The target is an HxlR-type helix-turn-helix domain protein from Alphaproteobacteria, and the binder is a nanobody (VHH) of 119 residues.

Target sequence: MENKTIGLQRPVSGTETLAESEACPSSAAVEQFHAAMRMLTGKWKGEILWRLGEGTLRFGELRRSIPGITQHMLTTQLRDLEAHGLVKRTIYPEVPPRVEYELTPAARDLGAVFREIRAWSEKHATVLSLTA

Starting nanobody: ELQLVESGGGLVQAGGSLTVSCAASGDVSRIIDMGWSRQAPGKERELVAEIIEGDMLDYADTVKGRFTISRDNAKNTLYLQMNSLKPEDTAMYYCAADKIVGRTAERHWGQGTQVTVSG

A model of the two together, with the target as the first chain:
Amino acid sequence: MENKTIGLQRPVSGTETLAESEACPSSAAVEQFHAAMRMLTGKWKGEILWRLGEGTLRFGELRRSIPGITQHMLTTQLRDLEAHGLVKRTIYPEVPPRVEYELTPAARDLGAVFREIRAWSEKHATVLSLTA
Amino acid sequence: ELQLVESGGGLVQAGGSLTVSCAASGDVSRIIDMGWSRQAPGKERELVAEIIEGDMLDYADTVKGRFTISRDNAKNTLYLQMNSLKPEDTAMYYCAADKIVGRTAERHWGQGTQVTVSG
């Protein structure tokens, strides 16, 4: 079963749970889900992906757009996102070279996923003990 | 081809200082980033310090204030000055450089130089 929304949902009252909809996922499908979650886990990744969803940015522009992120955190996160195929780094051969970052098509597909997570977390913030 | 050769590693007492060097040769005109990573036994390689896009300096929080990265463009040599060394700084230190290929970068690594901090 492919589930576009993770956010284990509702009480059992009349709605299908994720675990009940079909045959048990294969071990390969479970491993893919865990790999996807690991890929997206990490401080700042959601905010970086959100900012790049608004357009192609240079490093300094991106850093300034994310309050509290350090240069090292941004450097490390961008290299990880690039390695996972979520961010594309384009280098223009000027002196000094101009470097730009943008989302890959795979990362753009995550936009809907992140919007749903955001809406869910805002809707349920008190019950889930999320601090603002 | 681009080649990176580290030197300057060794044994040093805690609280001491050491400078490691990375000499770049071959196709050095196409380097966009250069930096140092380290790997302690049983741990993943971690970024220590980097010169990004020729002039932006980046340091891991664990070394900020103690380590200084610099580059001598005339010699194509990258340096890492390490002060106030701690046993936790013991690792193999690797030089890395991103070589521009078309509109992307290929990362090249040196063989590494061992730094051991006793004490």

The target site spans helices (F59, Q71, H72, T75, T76, R79), strands (R89, T90, I91, Y92, V99, Y101) and loops (P93, P97). Numbering runs sequentially along each chain, not by an antibody scheme.

All structures and binding changes here are computed, with nothing measured in the lab. Each round makes replacements in the baseline, the best design so far, and is judged against it.

## Round 1: I32W, D98W, R103M

What is the expected effect on binding of I32W in the nanobody's CDR1 loop, with D98W and R103M in CDR3?

Result: Binding is expected to diminish. The replacements add two bulky rings and remove two charges. Neither the starting nanobody nor the variant can be placed reliably on the target, so contacts cannot explain the drop.

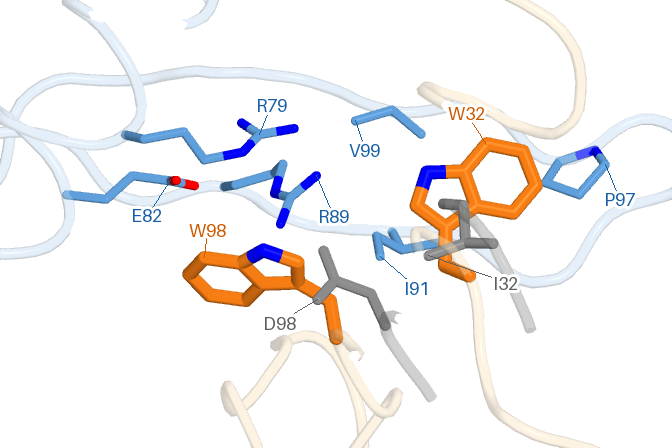
I32W and D98W near target R79, R89 and I91, with old side chains in gray, new ones in orange and target residues in blue. The close-ups each come from a single predicted structure, whose polar contacts are dashed; the text follows the consensus of the predictions, so the two can differ.

## Round 2: I52Y, M56I, D58Y

Is predicted binding impaired by I52Y, M56I and D58Y in CDR2?

Result: Yes, it is impaired. The loop gains two aromatic rings and a branched side chain, but the nanobody's position stays uncertain and no single replacement can be blamed.

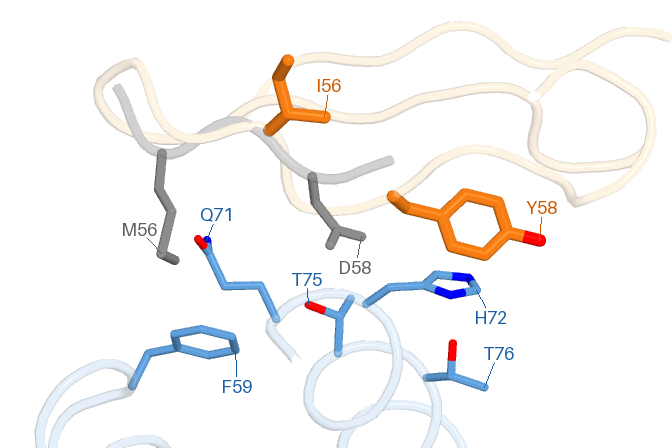
D58Y and M56I beside target F59, Q71 and H72.

## Round 3: I32V, M56I, I100L

Do I32V, M56I and I100L, one in each CDR, help or harm modelled binding?

Result: They harm it. All three positions stay hydrophobic while changing size or branching. There is still no dependable complex to interpret.

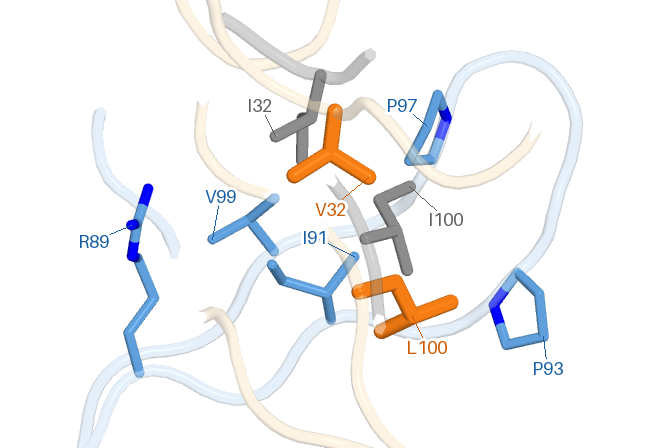
I32V and I100L near target I91, P97 and V99.

## Round 4: T104E

Is T104E in CDR3 predicted to be a gain-of-affinity replacement?

Result: No, it reduces predicted affinity. A small polar side chain becomes a longer, acidic one. With docking unresolved, the cause of the loss is unclear.

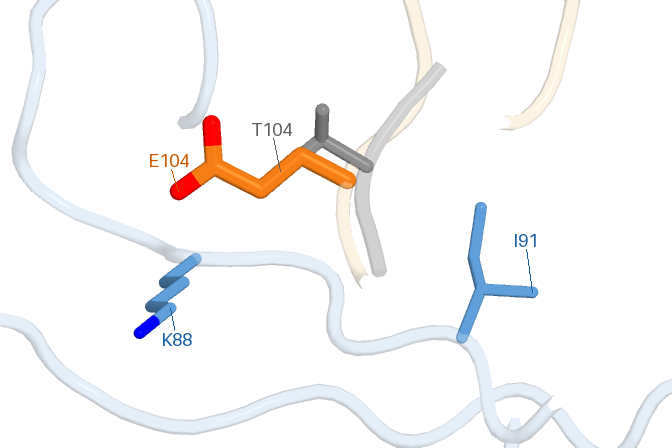
T104E with target K88 and I91.

## Round 5: D58E

How is D58E in CDR2 expected to affect binding?

Result: It is expected to weaken binding. Glutamate keeps the charge and reaches one carbon farther, but there are no trustworthy contacts to compare. The starting nanobody remains the baseline.

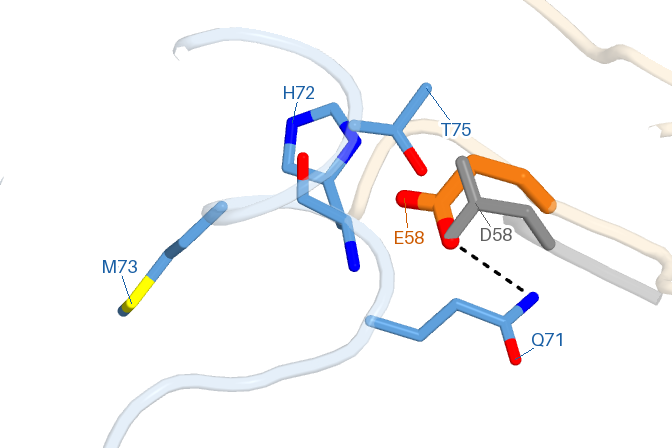
D58E near target Q71, H72 and T75.

## Round 6: I32L

Does I32L in CDR1 impair predicted binding?

Result: Not at all; it enhances it. The nanobody now takes up a well-defined position, with its L32 nestled against target I91, P97 and V99. Leucine and isoleucine are the same size, but leucine branches one carbon farther from the backbone, which probably suits the shape of this hydrophobic patch. I32L enters the baseline.

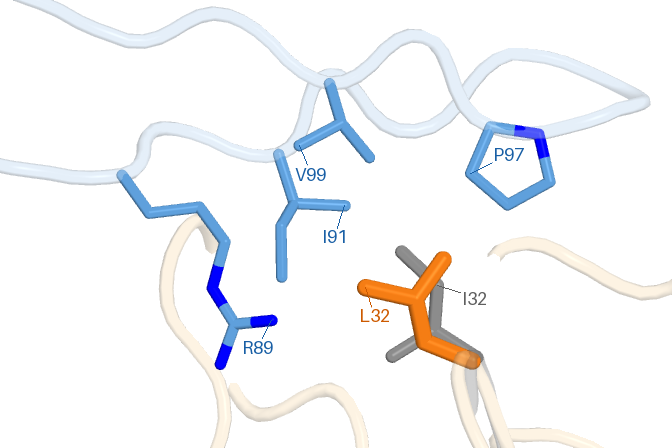
I32L with target I91, P97 and V99.

## Round 7: M56D

Does M56D in CDR2 help or harm modelled binding?

Result: It harms it greatly. The baseline's M56 lies against target F59 and Q71, while the variant has no reliable placement. Aspartate is shorter and charged, so it is likely a poor partner for the nonpolar ring of F59.

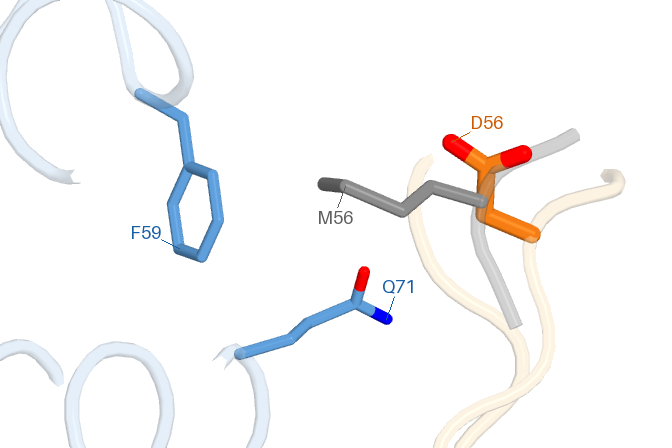
M56D beside target F59 and Q71.

## Round 8: D98F, I100L, A105P

Do D98F, I100L and A105P in CDR3 bring a predicted gain in affinity?

Result: No, predicted affinity falls sharply. In the baseline, D98 forms a salt bridge with target R89, I100 rests against target I91, and A105 grazes both. The variant no longer docks convincingly. Losing the salt bridge is a plausible cause, though the reshaped side chain at 100 or proline's rigid backbone could also matter.

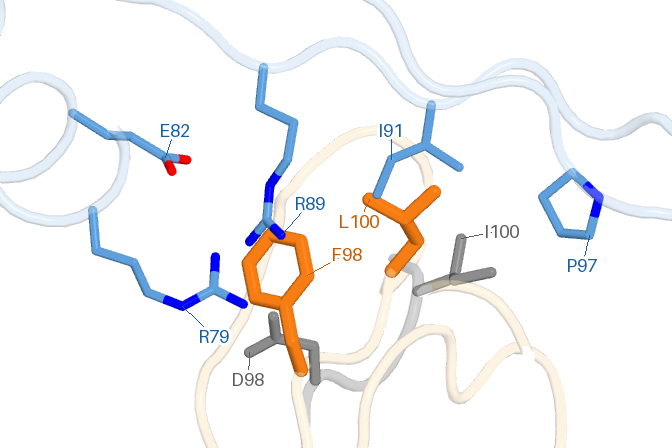
D98F and I100L, overlaid on the earlier design's pose, near target R79, R89 and I91.

## Round 9: M56Y, D58E, I100W

What should we expect from M56Y and D58E in CDR2, together with I100W in CDR3?

Result: Binding is expected to be much weaker. The baseline's D58 hydrogen-bonds to target Q71 and H72, its M56 meets target F59 and Q71, and its I100 meets target I91. The variant's placement is too uncertain to trace any of these. Large rings may crowd the interface, or the longer acid may misalign the hydrogen bonds.

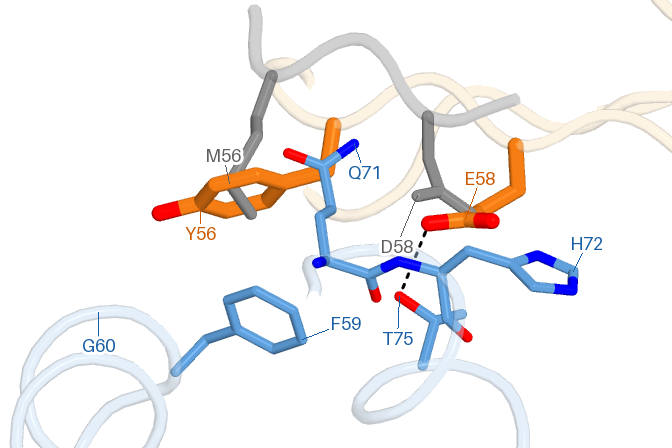
D58E and M56Y with target F59, Q71 and H72.

## Round 10: D58Y

Is predicted binding impaired by D58Y alone?

Result: Yes, severely. The binder's D58 fits against target Q71 and H72, with hydrogen bonds that include the H72 backbone. With tyrosine, no credible complex emerges. The ring may be too large for a spot so close to the target helix.

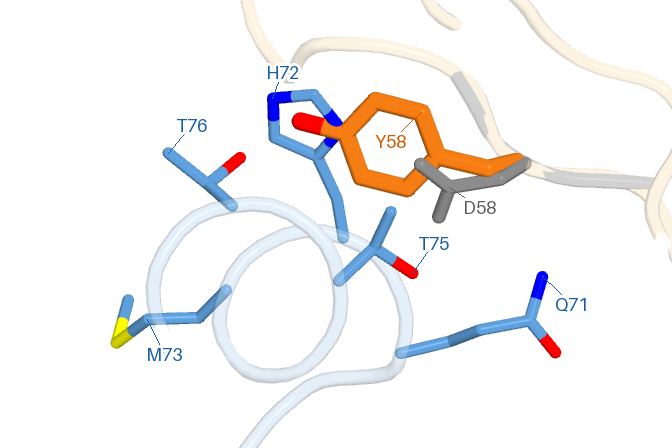
D58Y, overlaid on the earlier design's pose, near target Q71, H72 and T75.

## Round 11: L32V

Is L32V in CDR1 a help or a harm to modelled binding?

Result: A large harm. Leucine reaches target I91, P97 and V99, whereas valine leaves the nanobody without a settled position. Valine is shorter and, like the original isoleucine, branches next to the backbone. Hydrophobicity alone seems insufficient here.

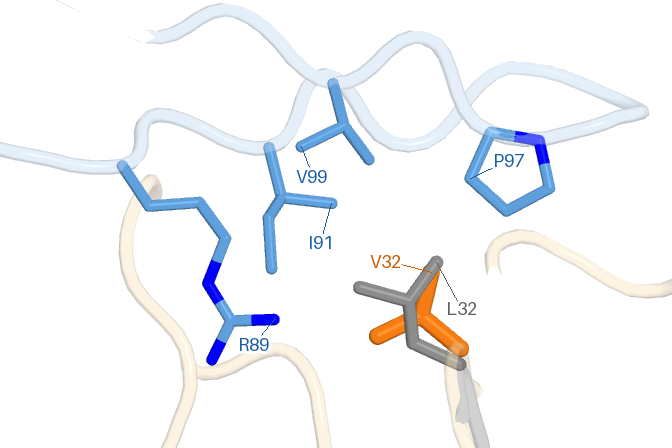
L32V near target I91, P97 and V99.

## Round 12: M56I, L57I, D58A

Do M56I, L57I and D58A in CDR2 raise predicted affinity?

Result: Yes, predicted affinity improves greatly. The binder's I56 keeps methionine's contacts with target F59 and Q71, and I57 retains the backbone hydrogen bond to Q71. A58 gives up aspartate's hydrogen bonds but still sits against target Q71 and H72. Elsewhere, framework L47 gains a backbone hydrogen bond to target H72, and the binder's I52 now meets target F59.

Alanine may let the loop settle closer while avoiding the cost of burying a charge, although the credit cannot be divided among the replacements. All three join I32L in the baseline.

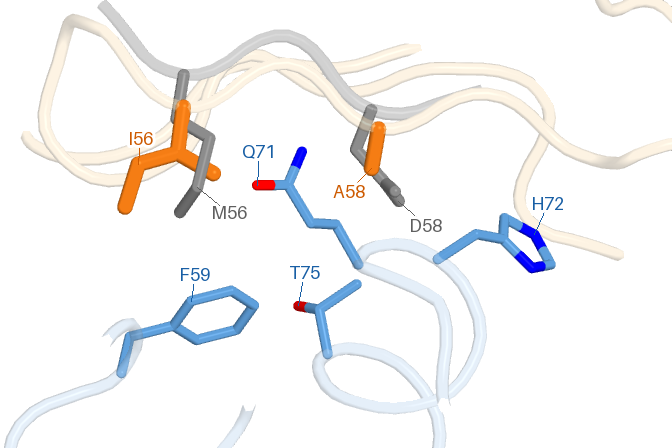
D58A and M56I beside target F59, Q71 and H72.

## Round 13: E50N, I57T, Y59R

What is the expected effect of E50N, I57T and Y59R in CDR2?

Result: Binding is expected to drop steeply. The baseline's E50 forms a salt bridge with target R79, its I57 has a backbone hydrogen bond to target Q71, and its Y59 brushes target H72. The variant cannot be positioned with confidence. Neutral asparagine cannot keep the salt bridge, making it a reasonable suspect, though the other replacements may contribute.

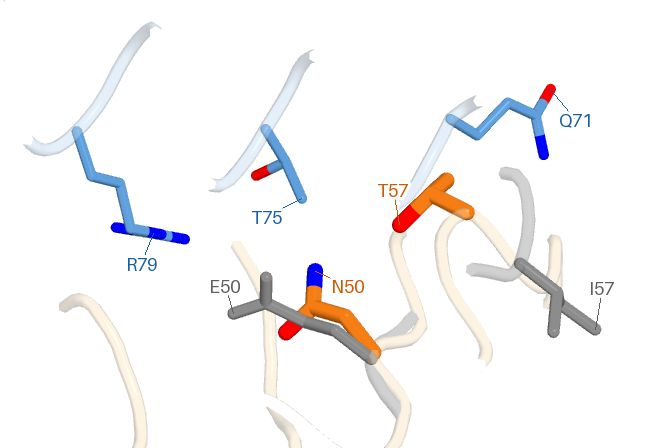
I57T and E50N, overlaid on the earlier design's pose, with target Q71, T75 and R79.

## Round 14: R30N, I56L, A58D

Does predicted binding suffer with R30N in CDR1 plus I56L and A58D in CDR2?

Result: Yes, badly. In the baseline, R30 only skims target P93, I56 contacts target F59 and Q71, and A58 adjoins target Q71 and H72. That arrangement gives way to uncertain docking. Restoring the charge at 58 may hurt, but aspartate allows a defined complex in round 6, so it is probably not the whole story.

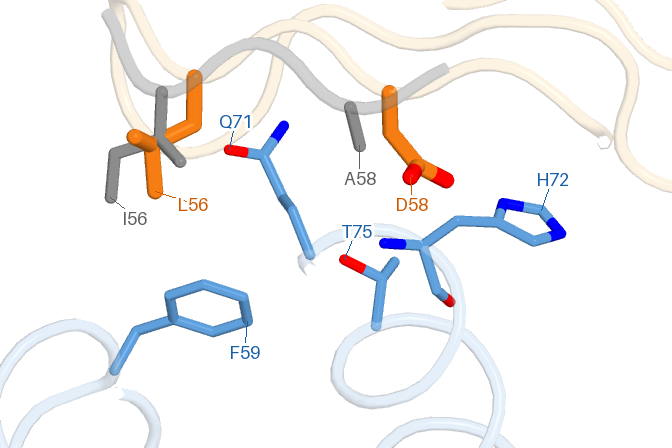
A58D and I56L near target F59, Q71 and H72.

## Round 15: E53R

Does E53R in CDR2 help or harm modelled binding?

Result: It harms it. Arginine lies against target V99 just as glutamate does, but the binder's I100 loses contact with target P97. A positive charge may be unwelcome at a site that already carries R79 and R89, and the longer side chain could disturb nearby packing.

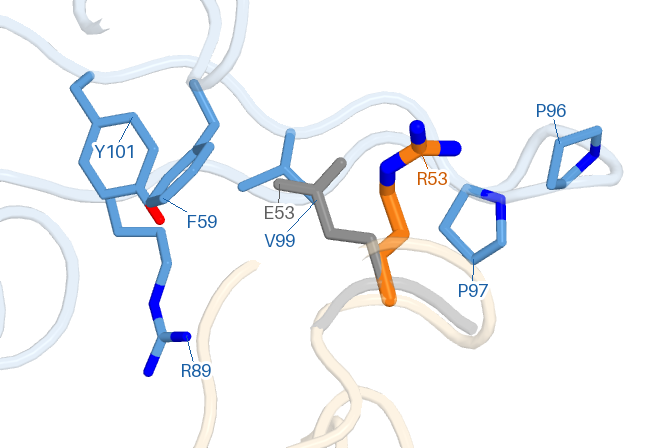
E53R with target R89, P97 and V99.

## Round 16: L32I, I56L, A58F

Is a gain in affinity predicted for L32I in CDR1 with I56L and A58F in CDR2?

Result: No, a large loss is predicted. No clear binding mode remains. L32I undoes the leucine that fits target I91, P97 and V99, and I56L reshapes the side chain next to target F59. Phenylalanine may also crowd target Q71 and H72, as suspected for tyrosine, but the effects cannot be separated.

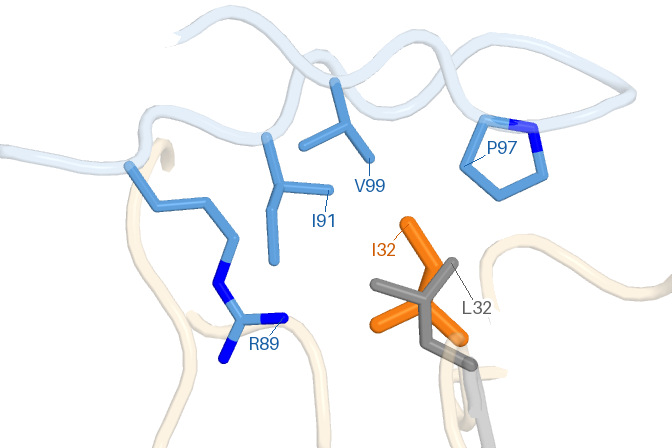
L32I beside target I91, P97 and V99.

## Round 17: L32V, I57L, A58D

How are L32V in CDR1 and I57L and A58D in CDR2 expected to change binding?

Result: They are expected to weaken it greatly. The baseline's L32 meets the patch around target I91, while its I57 and A58 engage target Q71. The variant has no dependable fit. L32V is damaging by itself in round 11 and likely contributes here, while the share of the CDR2 reversions is unknown.

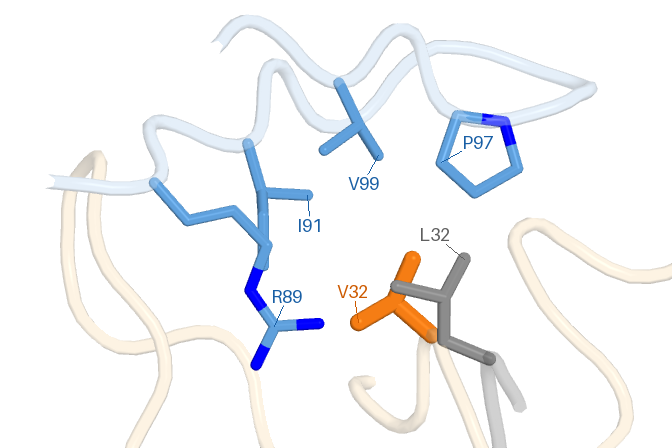
L32V with target R89, I91, P97 and V99.

## What this target wants from a binder

The best design comes from round 12 and carries I32L, M56I, L57I and D58A. Its interface is modelled with confidence, and its predicted binding is far better than the starting nanobody's.

Final nanobody: ELQLVESGGGLVQAGGSLTVSCAASGDVSRILDMGWSRQAPGKERELVAEIIEGDIIAYADTVKGRFTISRDNAKNTLYLQMNSLKPEDTAMYYCAADKIVGRTAERHWGQGTQVTVSG

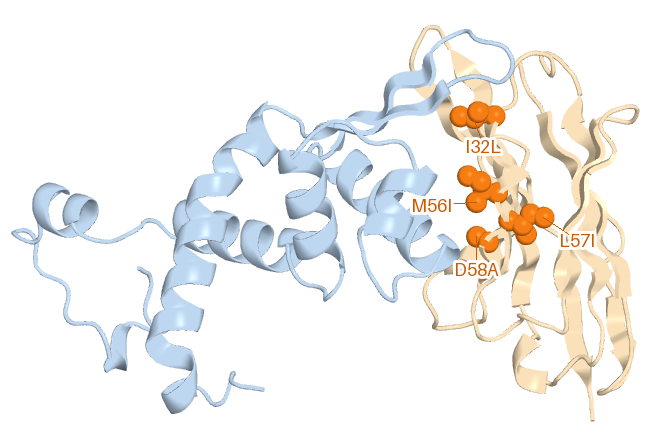
The final complex, with the target in pale blue, the binder in pale orange and side chains that differ from the start as orange spheres.

The predictions favor carefully shaped hydrophobic side chains in two areas. On the strand side, the binder's L32 meets target I91, P97 and V99, and is the preference best supported by single replacements. The binder's I100 shares that patch, while its R103 pairs backbone to backbone with target I91 and leans against Y92.

On the helical side, the binder's I52 and I56 cover target F59, its I57 makes a backbone hydrogen bond to target Q71, and its small A58 joins framework L47 and A60 around target H72. The evidence for I56, I57 and A58 applies to them as a set.

Between these areas, the models favor acids facing the target's arginines. The binder's D33 and D98 form salt bridges with both R79 and R89, and its E50 with R79. The binder's R107 also lies near R79, a possible repulsion that remains untested.

The predictions argue against valine or isoleucine at binder position 32, aspartate at 56, a bulky ring at 58 and arginine at 53. Less directly, they also warn against removing the acids at 50 and 98.